The target is an AraC family transcriptional regulator from Listeriaceae.

Target sequence: PKKEAATSSKTSGEHKEIKQAIRYIKKNIHRSITLEEVANHVYLSPFYLSKLFKNELNINFINYVNEQKMLYAKEQLEKSDWAVHTIAKNLGFSRASYFCKVFKKEFKMTPKEYRDSLK

Starting minibinder: MSLAAELYREFLAAYEAKRRIYAGSRRVRRVIDRHFERFRRELRRLERGGSDEEMEDAFDTALLSFLIAIEDAAYEIAEEAQ

In silico complex, binder last:
Amino acid sequence: PKKEAATSSKTSGEHKEIKQAIRYIKKNIHRSITLEEVANHVYLSPFYLSKLFKNELNINFINYVNEQKMLYAKEQLEKSDWAVHTIAKNLGFSRASYFCKVFKKEFKMTPKEYRDSLK
Amino acid sequence: MSLAAELYREFLAAYEAKRRIYAGSRRVRRVIDRHFERFRRELRRLERGGSDEEMEDAFDTALLSFLIAIEDAAYEIAEEAQ
């Protein structure tokens, strides 16, 4: 069947499992989230959930999760004076070094550099 | 406990969890084993002369590569079953 039901009734987003997975990720953004736990939540195998992320969102699961966490991190850097390590902890990163590496990958600068650039 | 020991234990826990989950897939197991061995070698090298920062960077790089490689293998298997 067609993936896009572009009618006036608007049934876009036909894959309920990917929408449920995204909702679960948002609800739990404050902690570590694994492919396997999300797959379990939406009643899919990790194999199939990985396929859904790649095919529907054109991104693998861990990068999607990290990307979402980086959007929140960017907001916190803009709107608060929280230390970088506190922001990392509040997003479920056990090591601030890993958080900084992911942030730099996403935004091409460290969290400190980003915050400094806003002055 | 030393930083190296802590990083080893953390990676070992991730390795064992993934090894258990993907026990039924030789392809995924091979990816899991290869990335764990690569990390073990790098960690041993850094214990002999690396800084804490270098060890943390090696861990962070290895863990991300490990998770991505598992997901890539899972994706490929799911695509082939289509």

All structures and effects on binding described here are computed predictions that have not been tested by experiment.

## Mutant 1

Problem: With the starting design as the template, what does L7E+I21S+D60Y+E71L do?

Solution: It scores far below the template, with no reliable placement on the target. In the template, binder D60 hydrogen-bonds to target S97 and the Y98 backbone, binder E71 to the backbone of target F61 and I62, and binder I21 rests against target E36. Disturbing several sites together may be too much, but no single swap can be blamed.

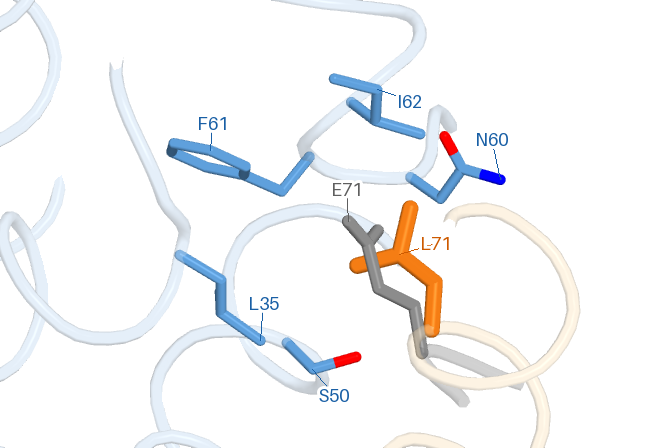
E71L, laid onto the template's pose, with the old side chain gray, the new one orange and target S50, F61 and I62 blue. Only one of the repeated predictions is pictured each time, with dashes for its possible hydrogen bonds; the discussion ignores those that don't recur across predictions.

## Mutant 2

Problem: How does K18E+Y22M+E56R+T61V fare?

Solution: This mutant scores far below the template, and its pose is uncertain. Binder K18 and Y22 normally bond with target E36, which a glutamate at 18 would probably repel. Valine also lacks the hydroxyl that binder T61 offers target K101, though the separate effects are unknown.

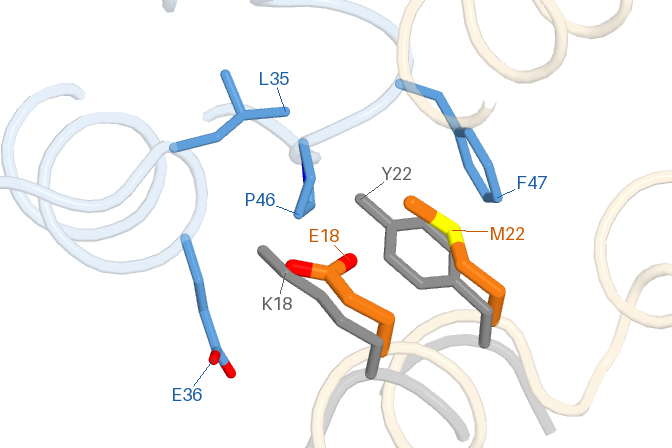
Y22M and K18E beside target E36, P46 and F47.

## Mutant 3

Problem: What happens when I68N puts a polar side chain on binder helix 3?

Solution: The mutant scores above the template and replaces it. Isoleucine only grazes target N60, I62 and N63, whereas asparagine hydrogen-bonds to N60 and N63. An amide both donates and accepts hydrogen bonds, which likely suits these neighbours. Binder V28 also gains contact with target F47, and binder E71 with target L35 and N60.

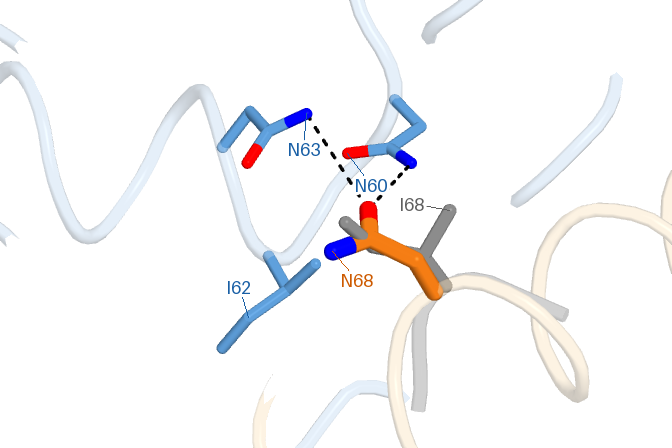
I68N with target N60, I62 and N63.

## Mutant 4

Problem: What does the added bulk of A74L do?

Solution: A74L scores above the template and is carried forward with I68N. Alanine touches target F47, while leucine reaches both P46 and F47. Covering more of these nonpolar rings probably outweighs the lost contact between binder E71 and target L35.

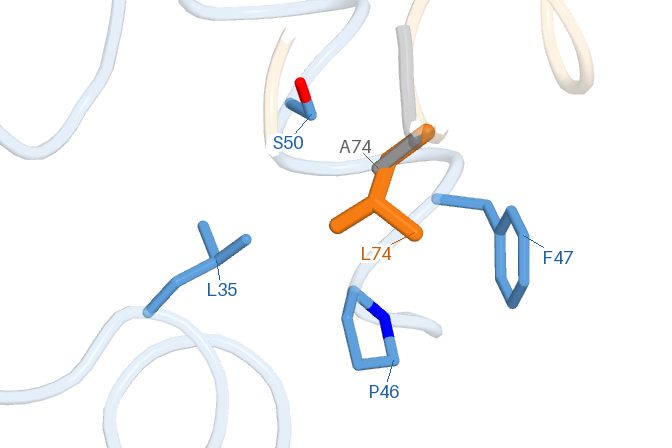
A74L with target L35, P46, F47 and S50.

## Mutant 5

Problem: Y22K places a positive charge on binder helix 1, near target E36. What follows?

Solution: It scores below the template. Tyrosine hydrogen-bonds to target E36 and lies against E36, P46 and F47, but lysine holds no lasting contact. A flexible, charged chain seems a poor substitute for that ring and hydroxyl. Binder D72 also loses its salt bridge to target K54, while binder A23 and L63 pick up packing.

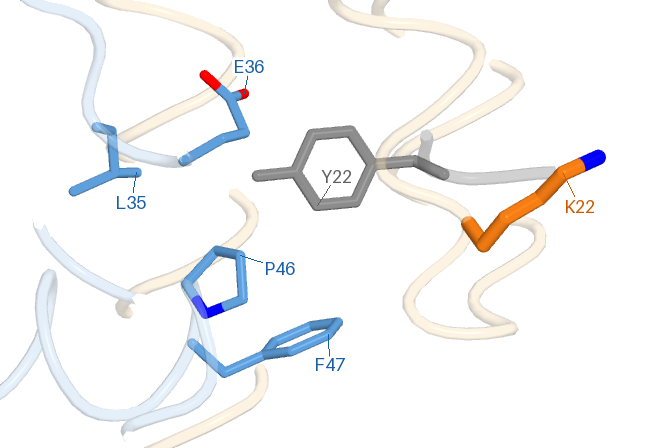
Y22K near target E36, P46 and F47.

## Mutant 6

Problem: Does the charge reversal E16R matter?

Solution: It scores level with the template and is not kept. Neither side chain engages the target steadily, which probably explains the indifference.

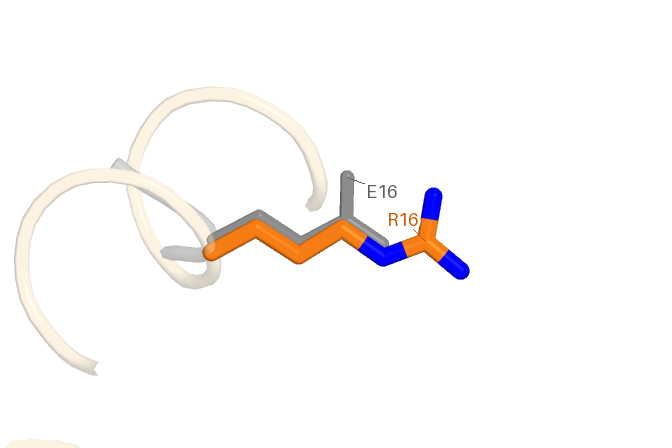
E16R, with no target residue near enough to draw.

## Mutant 7

Problem: Where does D57Y+L64V+E71N+L74F land?

Solution: It scores far below the template, without a dependable pose. The swaps remove binder D57's charge opposite target K101, shorten binder L64 beside target Y98, and enlarge binder L74 beside target P46 and F47. Asparagine at 71 may also be too short to reach the backbone of target F61 and I62. Any of these could contribute.

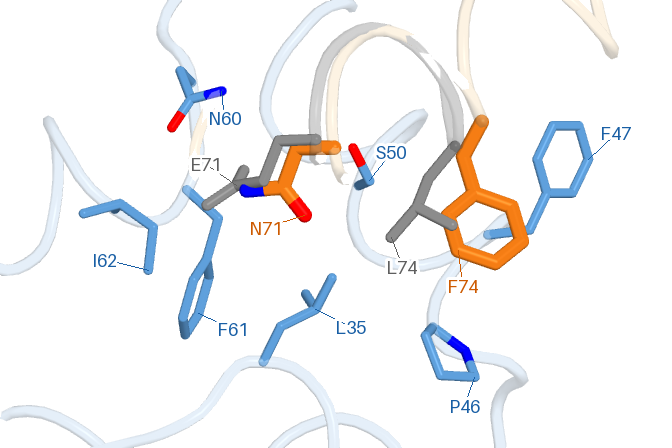
E71N and L74F with target P46, F47, F61 and I62.

## Mutant 8

Problem: What should we expect from L7M+Y22L+L64F+D72S?

Solution: The combination scores far below the template. Binder M7 and F64 preserve contact with target R95 and Y98, respectively. Binder L22, however, keeps target P46 while losing E36 and F47, and the salt bridges from binder D72 and E56 to target K54 and R95 disappear. Given Y22K, the missing tyrosine is a plausible contributor.

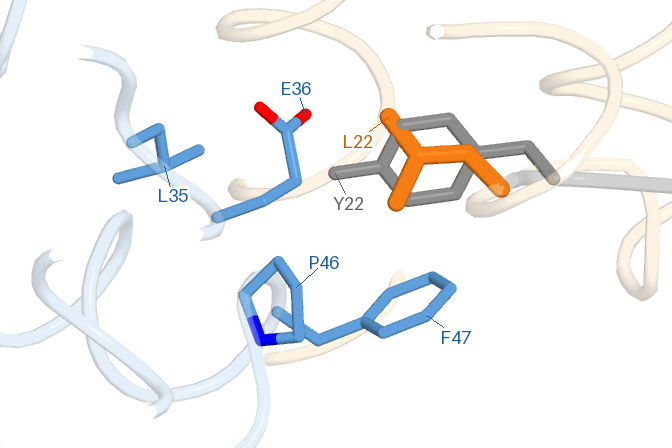
Y22L beside target E36, P46 and F47.

## Mutant 9

Problem: I77V trims away one carbon. What is the effect?

Solution: The mutant scores about even with the template, which stays. Valine still leans on target F47, so either branched side chain appears adequate. Elsewhere, target R95 trades packing with binder L7 for a salt bridge with binder D60, and binder E79 loses its hydrogen bond to target N55.

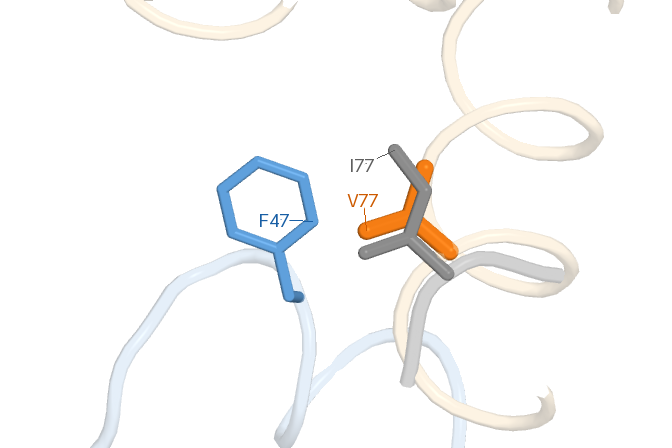
I77V next to target F47.

## Mutant 10

Problem: How does the aromatic swap L63Y compare?

Solution: It scores on a par with the template and is not adopted here. Tyrosine settles against target Y98, where leucine has no stable contact. An added contact does not necessarily strengthen predicted binding.

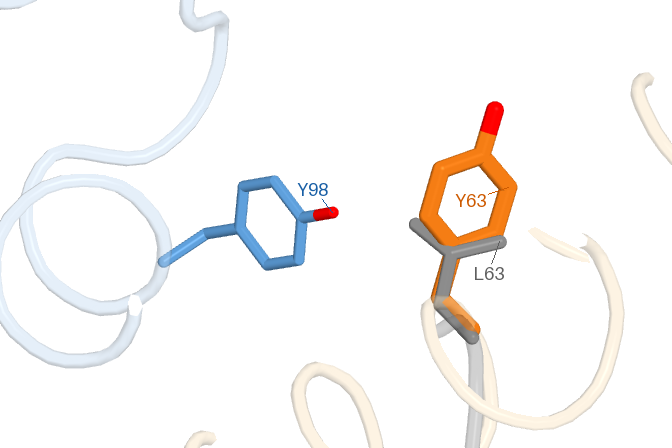
L63Y next to target Y98.

## Mutant 11

Problem: E10D keeps the charge on a shorter side chain. Does length count here?

Solution: E10D scores level with the template and is set aside. Aspartate loses glutamate's hydrogen bond to target S94 and its packing and salt bridge with target R95. The bridge from binder D72 to target K54 also goes. These links seem to add little, perhaps because water competes for them.

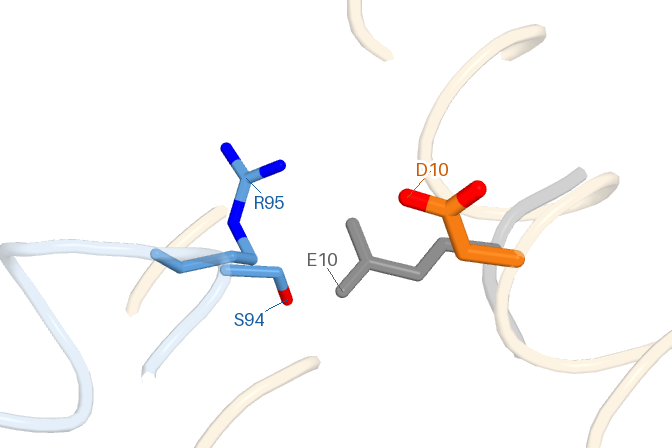
E10D with target S94 and R95.

## Mutant 12

Problem: What comes of Y22E+L67A+D72I+L74H?

Solution: It scores far below the template, and no trustworthy pose emerges. Binder E22 would bring a like charge near target E36, and binder I72 cannot form a salt bridge with target K54. Binder A67 offers target I62 less surface, while binder H74 puts polarity beside target P46 and F47. Which mismatch matters most is unresolved.

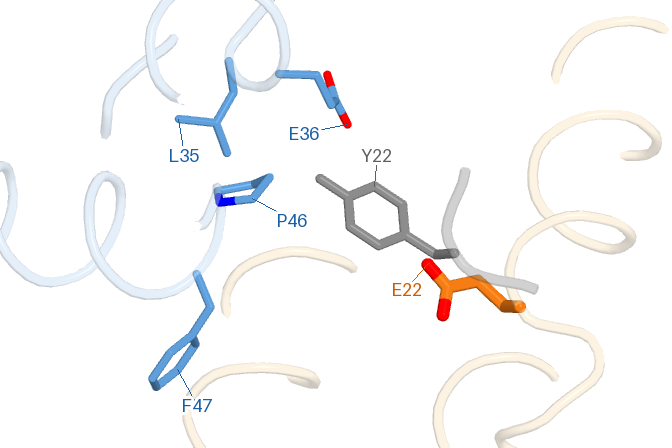
Y22E near target E36, P46 and F47.

## Mutant 13

Problem: How does the design respond to L67H+E71N+D72A+E79L?

Solution: The result scores far below the template. Binder H67 still meets target I62. Binder N71 retains its main-chain bond to target S50 but lets go of target N60, F61 and I62. Binder A72 and L79 give up the links to target K54, K51 and N55, and binder N68 loses target N63. The cost may reflect these losses together.

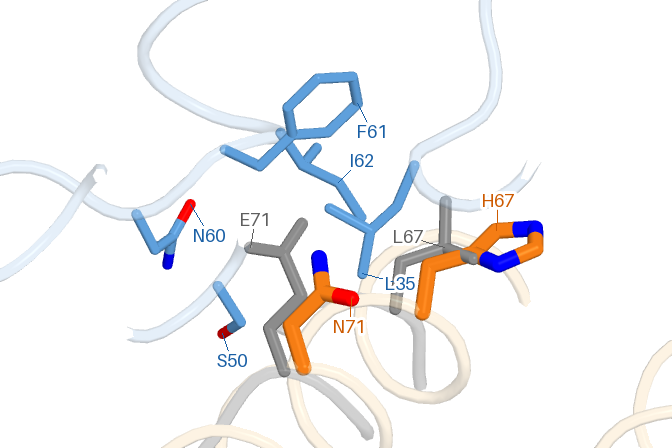
E71N and L67H with target S50, N60, F61 and I62.

## Mutant 14

Problem: What does shortening another acid with E56D do?

Solution: It scores about the same as the template, so E56 stays. Either acid forms a salt bridge with target R95. That arginine gains binder D60 as a partner while losing its bridge to binder E10 and its packing with binder L7, suggesting that several arrangements serve it similarly.

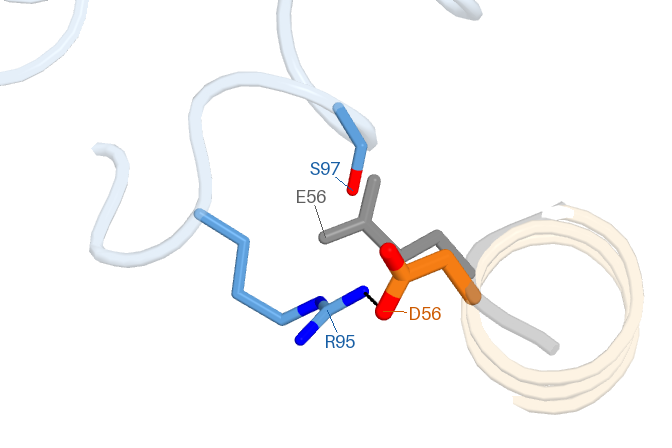
E56D with target R95 and S97.

## Mutant 15

Problem: Where does A14L+F59H+L63Y+S65A stand?

Solution: It scores above the template, and all four swaps are carried forward. Binder Y63 meets target Y98, while binder H59 only brushes target R95, against which phenylalanine packs. Binder positions 14 and 65 have no lasting target contact before or after. Target I62 exchanges packing with binder E71 for binder L64.

Since L63Y alone makes no clear difference, the contacts do not fully explain the gain. Leucine at 14 might improve internal packing and alanine at 65 might steady the helix, but neither is tested alone.

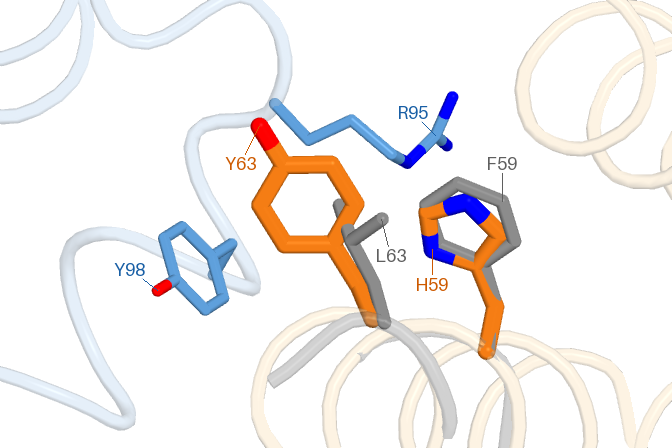
F59H and L63Y with target R95 and Y98.

## Mutant 16

Problem: What happens when E71Y exchanges an acid for a ring?

Solution: It scores level with the template and is not kept. Tyrosine gives up the hydrogen bonds to the backbone of target F61 and I62, but nestles against target L35, F61 and I62 and keeps the main-chain bond to S50. Binder N68 and D72 also gain hydrogen bonds to target N60. The new contacts apparently offset those lost.

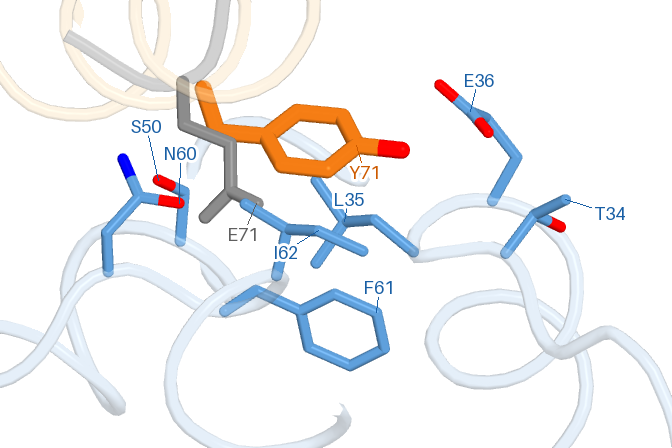
E71Y among target L35, S50, N60, F61 and I62.

## What the target asks of a binder

The best design carries A14L+F59H+L63Y+S65A+I68N+A74L. It scores far above the starting design, and its interface is predicted with confidence.

Final sequence: MSLAAELYREFLALYEAKRRIYAGSRRVRRVIDRHFERFRRELRRLERGGSDEEMEDAHDTAYLAFLNAIEDALYEIAEEAQ

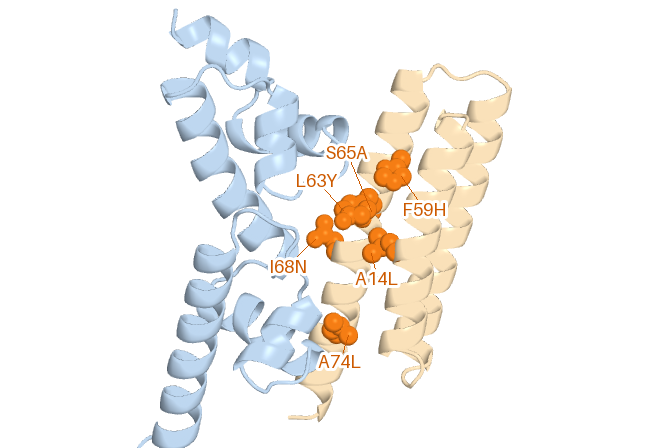
The final complex, with the target pale blue, the binder pale orange and side chains changed from the start as orange spheres.

The predictions favor a binder that lays helix 3 across the target with support from helix 1. The clearest preferences are asparagine at binder 68 to pair with target N60 and N63, leucine at binder 74 to cover target P46 and F47, and tyrosine at binder 22 to join that patch while bonding to target E36. Binder 71 appears to need enough reach to engage target F61 and I62, through either glutamate's hydrogen bonds or tyrosine's packing. Binder L14, H59, Y63 and A65 are favored as a group.

The best model also pairs binder K18 with target E36, binder D57 and T61 with target K101, binder D60 with target S97 and Y98, binder L64 and L67 with target I62, and binder E79 with target K51. Keeping these is prudent, though none is swapped alone. Conservative swaps at binder 10, 56 and 77 are tolerated, as is charge reversal at 16. The predictions argue against trading away the ring at binder 22, and against disturbing several established contacts at once.